# Interface edits in a minibinder designed against a Hyphomicrobiales dehydratase

Dehydratase target: MSDQSYFELLQPGIVTQIGSHTFERREVIDFATKYDPQPFHLSDDAAKNSLFGGLCASGWHTASVWMRLNVDNGRAALIEALNYKGPPPVTGISPGVRNIRWTHPVFVGDTIRYQNTTTDKRPMASRPGWGIASSKAEGFNQDGKLVFTQEGSLFLRVD

Starting minibinder, 65 residues: SEVDISDLDDNELSMLALAIMLAYAIETSGGNFSDEEREYAEEGLKMLQSMSPKQRKAFFRKMSS

Backbone model:
């Protein structure tokens, strides 16, 4: 009878778990070498003398793992949480990310659990048939400590 | 001359951050990515790689504040 679209089913407050990742020593060093070569991401000696006090992952590494997990698992997790049965949602390009915060170091050996929370949805008057969904991403270490947050948006069809 | 991170507006910083994260996802994900996504990530990675270590530190601090 009534077939709600993916956009209609979205609502603020829905939380989805998109996966976990353990930050191993080799990958932490390899990522930093390629993307963020700061001494405290590359060697134990430099890291001991830093404000972090131990070898830790680049904040970019932490955020990038979120992107991988989001691409791999994010849509499916939300489809399941919404109990959505229709055709795959049609999405547009993201307008970017905002308010990226690294609130606690991610040390070698830490396991970070990532989740997304839908925070808003609105139809776009300027682009009929399209809407924008907003979300918050969060990462927590094995002790439940928040290590990462950011805000993002995604354009999607409303129908 | 050095790229002055303070000259990038919030949209440019946001796009660069997204490009770096996408570059990682392309290398590590089992999923398929469009030519447009690959080009976007490549352009962002090139910009990051053109920065001096000082400029990269400044970018990191600005995105983490």
């Amino acid at each position: 009878m009534s077939d709600q679209s993916y956009f209609e089913l979205l609502q603020p407050g829905i939380v989805t778990q998109i996966g976990s990742h353990t930050f191993e020593r080799r990958e932490v060093i390899d990522f930093a070498t390629k993307y963020d070569p700061q001494p405290f991401h590359l060697s134990d000696d430099a890291a001991k003398n830093s404000l972090f006090g131990g070898l830790c992952a680049s904040g970019w590494h932490t955020a990038s793992v979120w992107m991988r997990l989001n691409v791999d698992n994010g849509r499916a997790a939300l489809i399941e949480a919404l109990n959505y049965k229709g055709p795959p949602p049609v999405t547009g390009i993201s307008p970017g990310v905002r308010n990226i915060r690294w609130t606690h170091p991610v040390f070698v050996g830490d396991t970070i659990r990532y989740q997304n929370t839908t925070t808003d949805k609105r139809p776009m008057a300027s682009r009929p048939g399209w809407g924008i969904a907003s979300s918050k991403a969060e990462g927590f270490n094995q002790d439940g400590k928040l290590v990462f947050t950011q805000e993002g948006s995604l354009f999607l069809r409303v129908d | 001359s050095e790229v002055d991170i303070s000259d990038l507006d919030d949209n440019e910083l946001s796009m660069l951050a997204l490009a770096i994260m996408l570059a990682y996802a392309i290398e590590t994900s089992g999923g398929n990515f469009s030519d447009e996504e690959r080009e976007y990530a490549e352009e962002g990675l090139k910009m990051l790689q053109s920065m001096s270590p000082k400029q990269r530190k400044a970018f990191f601090r600005k995105m983490s504040s």

The target site combined a helical surface, including Tyr35, Trp60, Met67 and Val71, with a loop running from Ile93 to Trp102. Binder helix 1 lay across both, helix 2 met target Tyr35, and helix 3 reached target Trp60 and Ile100. No binder was made or assayed, and all structures and binding effects were computed. Each mutant was compared with the parent sequence, meaning the best design at that point.

## Leu18Ser/Leu48Phe/Lys57Gln

This mutant seemed, in prediction, to bind more strongly than the starting design and became the parent sequence. Shortening binder residue 18 removed its contact with target Met67 but preserved that with Gly96, and binder Ser14 gained a backbone hydrogen bond with target Val97. Binder Phe48 took over leucine's contact with target Tyr35, while Gln57 grazed target Asp36 and Gln38. A closer approach to the loop may have helped, although no edit was isolated.

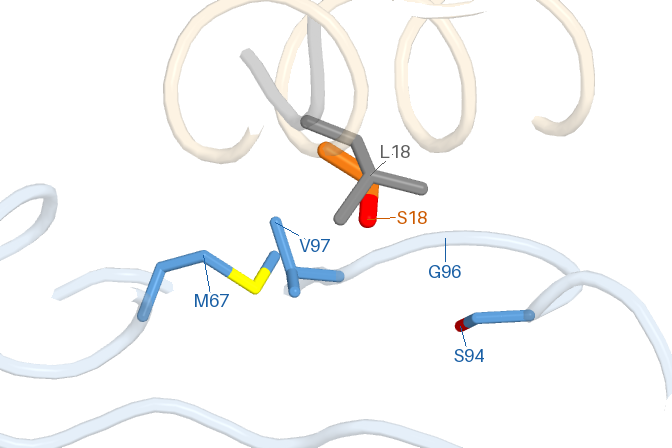
Binder Leu18Ser near target Met67, Gly96 and Val97, with the old side chain gray, the new one orange and target residues blue. Dashes in these pictures mark polar contacts in a single prediction; the text counts only contacts that most of the models share.

## Met21Ser/Glu36Phe/Phe60Lys

Once these edits were made, the binder was predicted to grip far more loosely, and it could not be placed reliably. Binder Met21 had touched target Trp60, Ala63, Ser64, Met67 and Val97, while Glu36 had met target Ile93 and Phe60 target Asp36 and Trp60. Replacing methionine and phenylalanine with polar residues plausibly stripped out central hydrophobic packing.

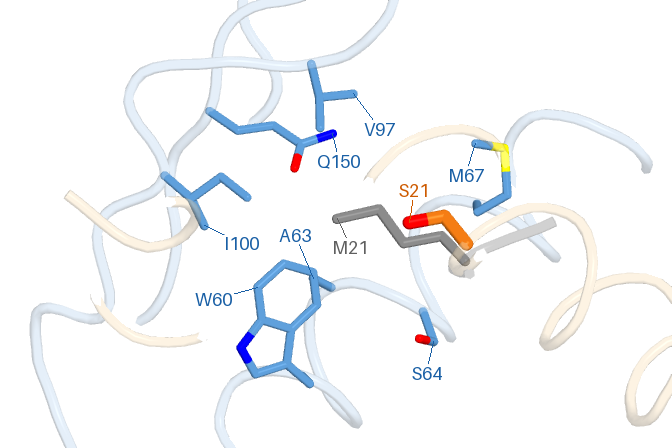
Binder Met21Ser, laid onto the earlier pose, among target Trp60, Ala63, Met67 and Val97.

## Ser14Ile/Tyr24Val/Ser29Glu

With these edits, predicted binding was severely compromised, and no dependable complex emerged. Isoleucine lacked the hydroxyl with which binder Ser14 bonded to the target Val97 backbone. Valine offered less reach than binder Tyr24, which had spanned target Phe31, Ser64, Val65 and Arg68. Binder Glu29 also put an acid where serine had bonded to acidic target Asp72.

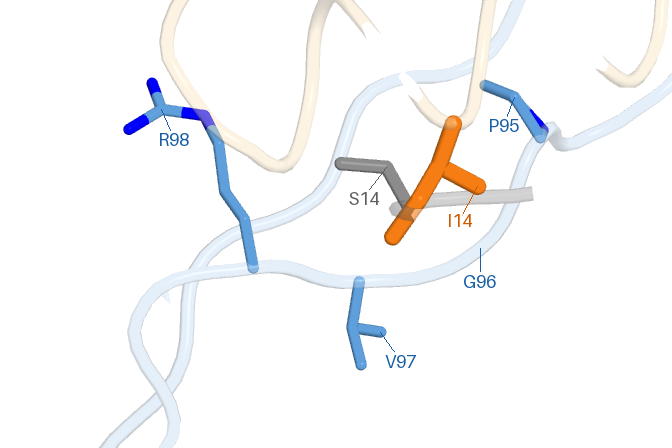
Binder Ser14Ile beside target Pro95, Gly96, Val97 and Arg98.

## Ser18Val/Met21Leu/Ala58Glu

The mutant appeared to bind less strongly than the parent sequence in the model. Binder Val18 added target Ser94 and Val97 to serine's Gly96 contact, but Leu21 lost methionine's contact with target Val97. Binder position 58 stayed off the interface. Branched leucine may have fitted less well than flexible methionine.

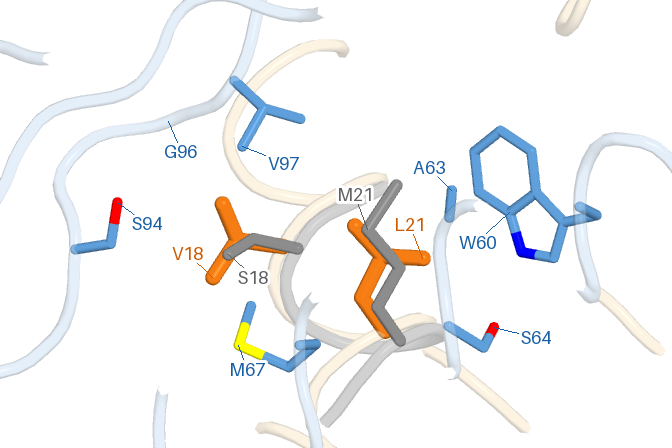
Binder Met21Leu and Ser18Val near target Trp60, Met67, Gly96 and Val97.

## Met15Val/Ser18Trp/Phe33Tyr/Tyr40Trp

These edits loosened the predicted grip. Binder Trp18 extended beyond target Gly96 to Met67, Ile93 and Ser94, whereas Val15 only brushed target Pro95, where methionine had rested. Binder Tyr33 and Trp40 kept their respective partners, target Val71 and Ile93. Wider contact did not bring a better outcome, perhaps because tryptophan crowded the loop.

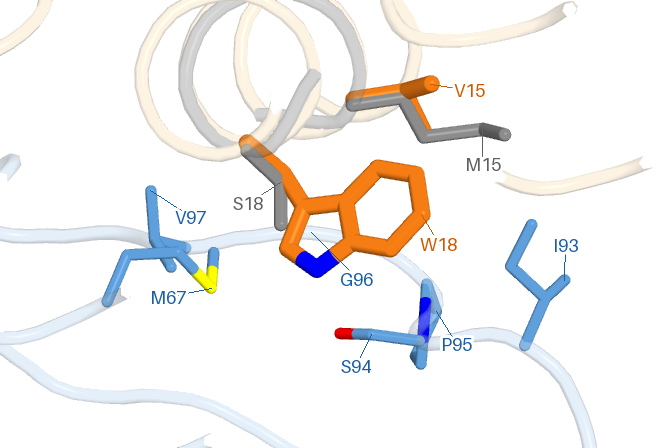
Binder Ser18Trp and Met15Val near target Met67, Ile93, Pro95 and Gly96.

## Ala17Ser/Leu22Met/Phe33Ile

If these edits were made, the model indicated, binding would probably be greatly impaired. Binder Ser17 and Ile33 still met target Trp60 and Val71, respectively, and Met22 leaned more fully on target Met67 and Val71. However, binder Ser14 and Met63 lost their backbone-to-backbone hydrogen bonds with target Val97 and Ile100. A hydroxyl against the Trp60 ring may have been unfavorable and unsettled these bonds.

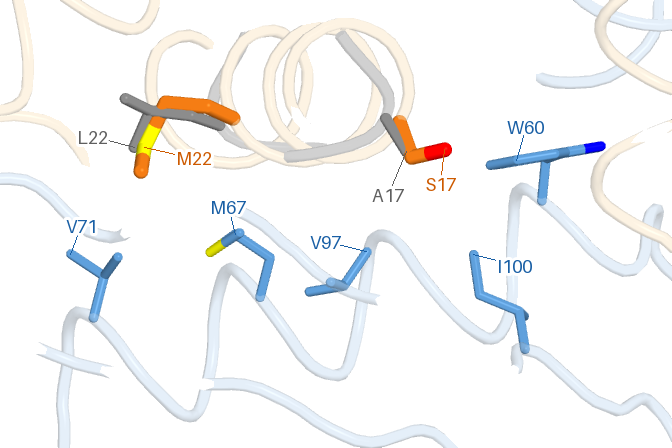
Binder Ala17Ser and Leu22Met near target Trp60, Met67 and Val71.

## Met15Leu/Phe48Val/Ser64Tyr

The modelled mutant seemed to bind much less strongly. Binder Val48 fell short of target Tyr35, which both leucine and phenylalanine had reached. Binder Leu15 retained only marginal contact with target Pro95, and Tyr64 remained against target Trp102. Binder Ser14 and Ser18 both left target Gly96, suggesting that helix 1 had shifted, although Ser18 gained a hydrogen bond to the target Val97 backbone.

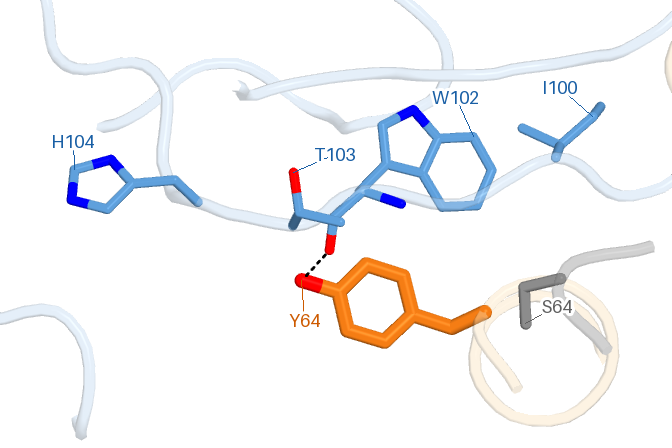
Binder Ser64Tyr beside target Ile100 and Trp102.

## Ser14Trp/Ala25Met/Met63Arg

Once edited in this way, the binder was expected to hold far more loosely, and its position became uncertain. Binder Ser14 and Ala25 had sat against the target loop and target Met67 and Arg68, respectively, probably with limited room for such large replacements. Arginine also brought charge to where binder Met63 had touched hydrophobic target Trp60, Val97 and Ile100.

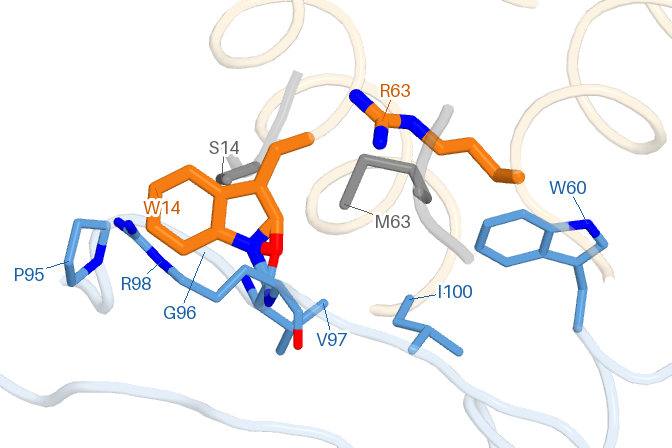
Binder Ser14Trp and Met63Arg near target Trp60, Val97 and Ile100.

## Phe33Glu/Phe59Trp/Ser64Gly

Predicted binding was badly compromised here, with no trustworthy arrangement of the chains. Binder Glu33 replaced a ring against target Val71 with a charge, Trp59 enlarged a ring against target Trp60, and Gly64 removed a side chain beside target Trp102. Any of these could have contributed.

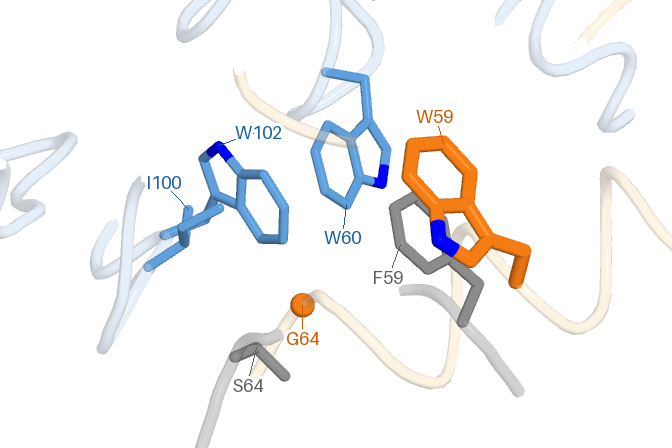
Binder Ser64Gly and Phe59Trp near target Trp60, Ile100 and Trp102.

## Ser18Val/Tyr40Phe/Leu45Glu

This mutant appeared to bind more strongly in prediction and became the new parent sequence. Binder Glu45 exchanged leucine's nonpolar contact with target Tyr35 for a hydrogen bond to it and a salt bridge with target Lys34. Binder Val18 again met target Ser94, Gly96 and Val97, Phe40 stayed on target Ile93, and Ser64 gained a backbone hydrogen bond to target Arg101. The charge pairing was a plausible contributor. The result also suggested that Met21Leu or Ala58Glu, rather than Val18, had caused the earlier decline.

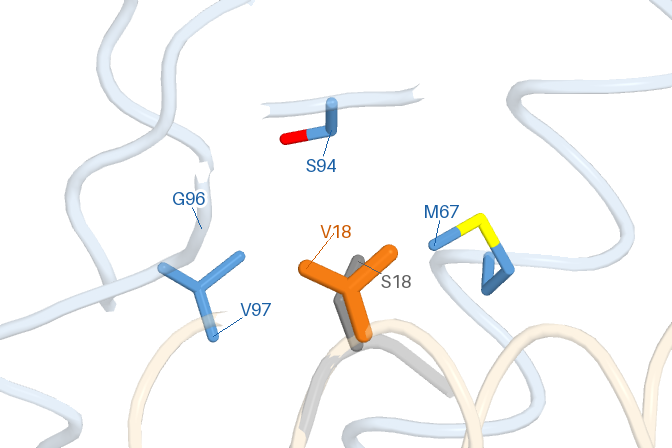
Binder Ser18Val beside target Ser94, Gly96 and Val97.

## Gly31Arg/Asp35Lys/Gln55Ala

With these edits, the predicted grip was about as tight as before, and the parent sequence was retained. Binder Arg31 skimmed target Val71 and Asp72, which glycine had not reached, while positions 35 and 55 stayed clear of the target. Binder Glu37 and Phe40 lost contact with target Ile93 at no evident net cost.

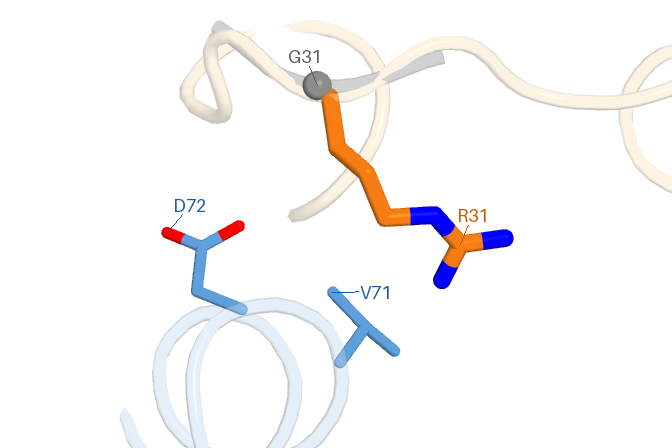
Binder Gly31Arg beside target Val71 and Asp72.

## Val18Thr/Ala25Val/Phe60Leu

If these edits were made, binding would be expected to suffer greatly. Binder Thr18 hydrogen-bonded to the target Val97 backbone but lost target Ser94, and Leu60 added target Trp102 to its Trp60 contact. Binder Val25 reached target Val71, while nearby Tyr24 left target Arg68 and Ser29 lost its bond to target Asp72. The extra bulk at position 25 may have wedged the helices apart.

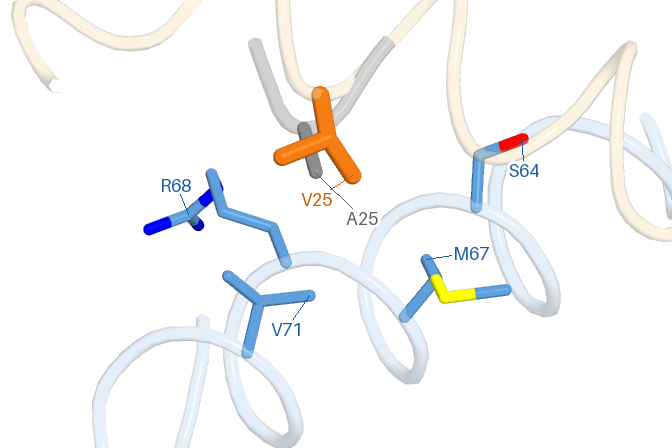
Binder Ala25Val near target Met67, Arg68 and Val71.

## Glu36Gln/Glu45Arg/Met63Glu

The computed binding of this mutant seemed far weaker. Binder Arg45 replaced the salt bridge with a like charge near target Lys34. Binder Glu63 lost methionine's contacts with target Val97 and Ile100, including the backbone hydrogen bond, and only grazed target Trp102. Binder Gln36 left target Ile93. Repulsion and lost hydrophobic packing probably both mattered.

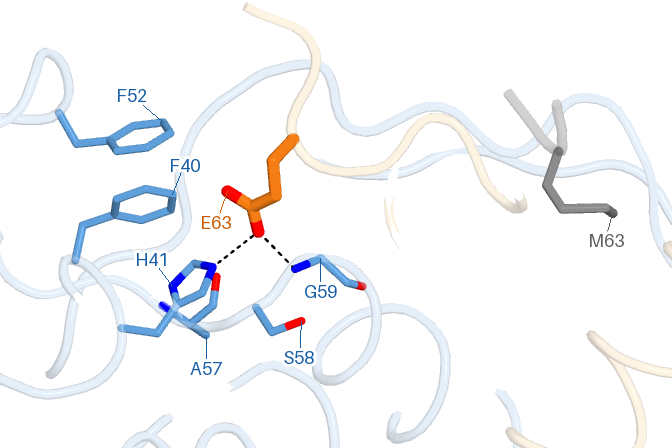
Binder Met63Glu, with the old binder laid onto the new pose, shown with target Phe40, His41, Phe52 and Ala57.

## Val18Ser/Phe48Trp/Phe60Met/Ser64Ala

Once these edits were in place, the modelled grip was much looser. Binder Ser18 kept target Gly96 but lost Ser94 and Val97, and Ala64 lacked serine's backbone hydrogen bond to target Arg101. Binder Trp48 and Met60 still touched target Tyr35 and Trp60, respectively. Because Ser18 had served in an earlier parent sequence, the contacts did not readily explain so large a drop.

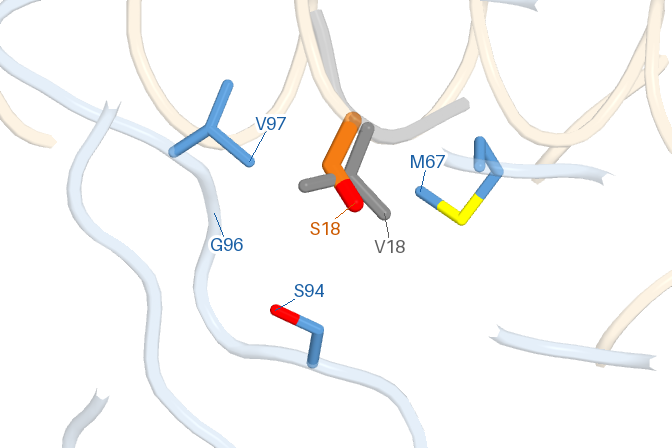
Binder Val18Ser beside target Ser94, Gly96 and Val97.

## Val18Tyr/Met21Leu/Tyr24Asn/Ser65Asp

These edits were predicted to compromise binding severely. Binder Tyr18 and Leu21 both lost target Val97. Binder Asn24 gained target Tyr35 but gave up His61, Val65 and Arg68, while Asp65, like serine, remained at the fringe near target Asn99 and Arg101. Losing tyrosine's broad ring at position 24 was a likely factor.

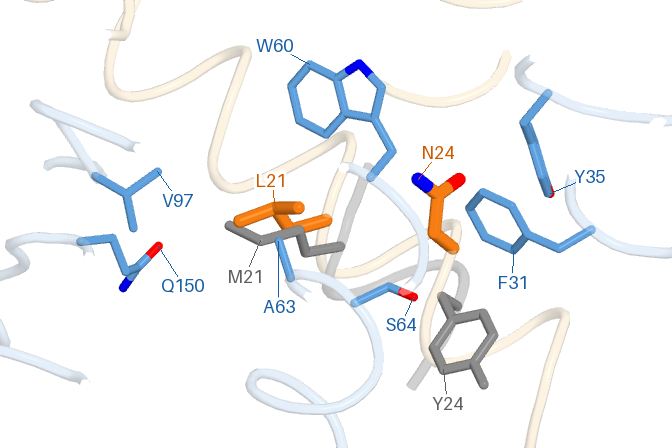
Binder Met21Leu and Tyr24Asn near target Phe31, Tyr35, Trp60 and Val97.

## Asp10Glu/Met15Gln/Gln55Ala

This mutant seemed to bind about as strongly as the parent sequence in the model and was not carried forward. Binder Glu10 lost aspartate's faint contact with target Arg98, Gln15 touched target Pro95 more lightly than methionine had, and position 55 remained uninvolved. These contacts appeared dispensable.

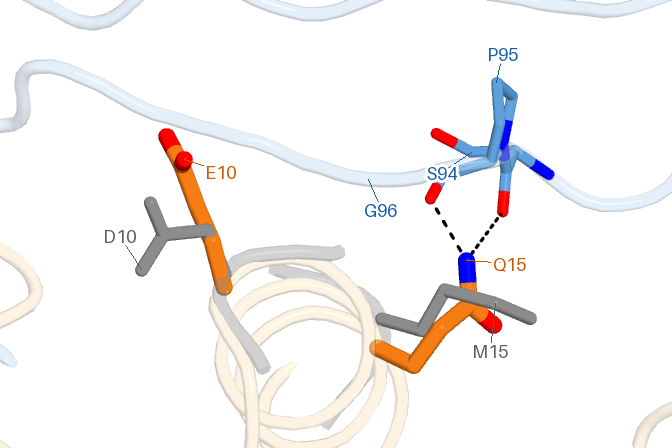
Binder Met15Gln and Asp10Glu, shown with target Ser94, Pro95 and Gly96.

## Asp9Ser/Asp10Glu/Met15Gln/Gly31Arg

With these edits, the binder was predicted to grip more tightly, and the mutant replaced the parent sequence. Binder Arg31 now rested on target Val71, Gln15 brushed target Pro95 and Gly96, and Ser9 and Glu10 made no lasting contact. All but Asp9Ser had appeared in neutral mutants, so that edit or the combination may have mattered. The contacts did not settle which.

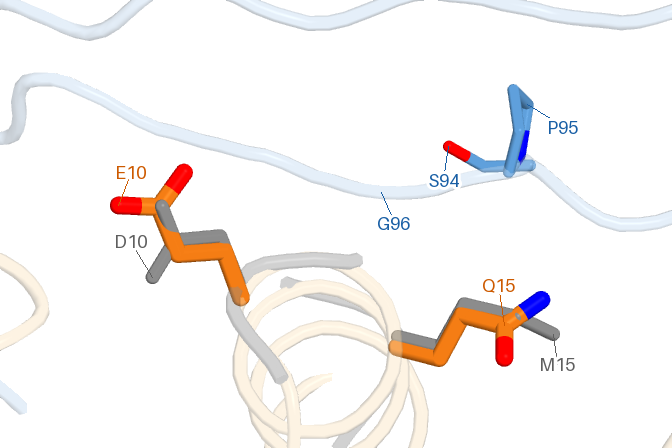
Binder Met15Gln and Asp10Glu near the target loop residues Ser94, Pro95 and Gly96.

## Final design and site preferences

The last mutant was the best overall, with a confidently modelled interface and far better predicted binding than the start. It carried Asp9Ser/Asp10Glu/Met15Gln/Leu18Val/Gly31Arg/Tyr40Phe/Leu45Glu/Leu48Phe/Lys57Gln.

Final sequence: SEVDISDLSENELSQLAVAIMLAYAIETSGRNFSDEEREFAEEGEKMFQSMSPKQRQAFFRKMSS

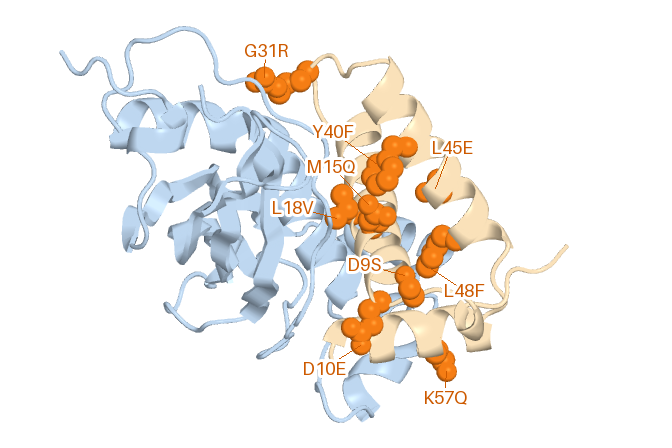
The final complex, with the target pale blue, the binder pale orange and side chains differing from the start as orange spheres.

Because edits came in groups, individual preferences remained inferences. The predictions favored a hydrophobic center: binder Met21 against target Met67 and Val97, Tyr24 across target Phe31 and Arg68, Phe59 and Phe60 on target Trp60, and Met63 on target Ile100. Close approaches suited compact side chains, namely binder Ala17, Ala25 and Val18, with Ser14 hydrogen-bonding to the target Val97 backbone.

Around this center, the predictions favored an acid at binder position 45 facing target Lys34, phenylalanine at 48 against target Tyr35 and at 33 against target Val71, and serine at 29 and 64 near target Asp72 and Trp102, respectively. Binder positions 10, 15, 35 and 55 tolerated change. The predictions argued against bulky residues at binder positions 14, 18 and 25, shorter ones at 21 and 24, charge at 60 or 63, and a positive charge facing target Lys34.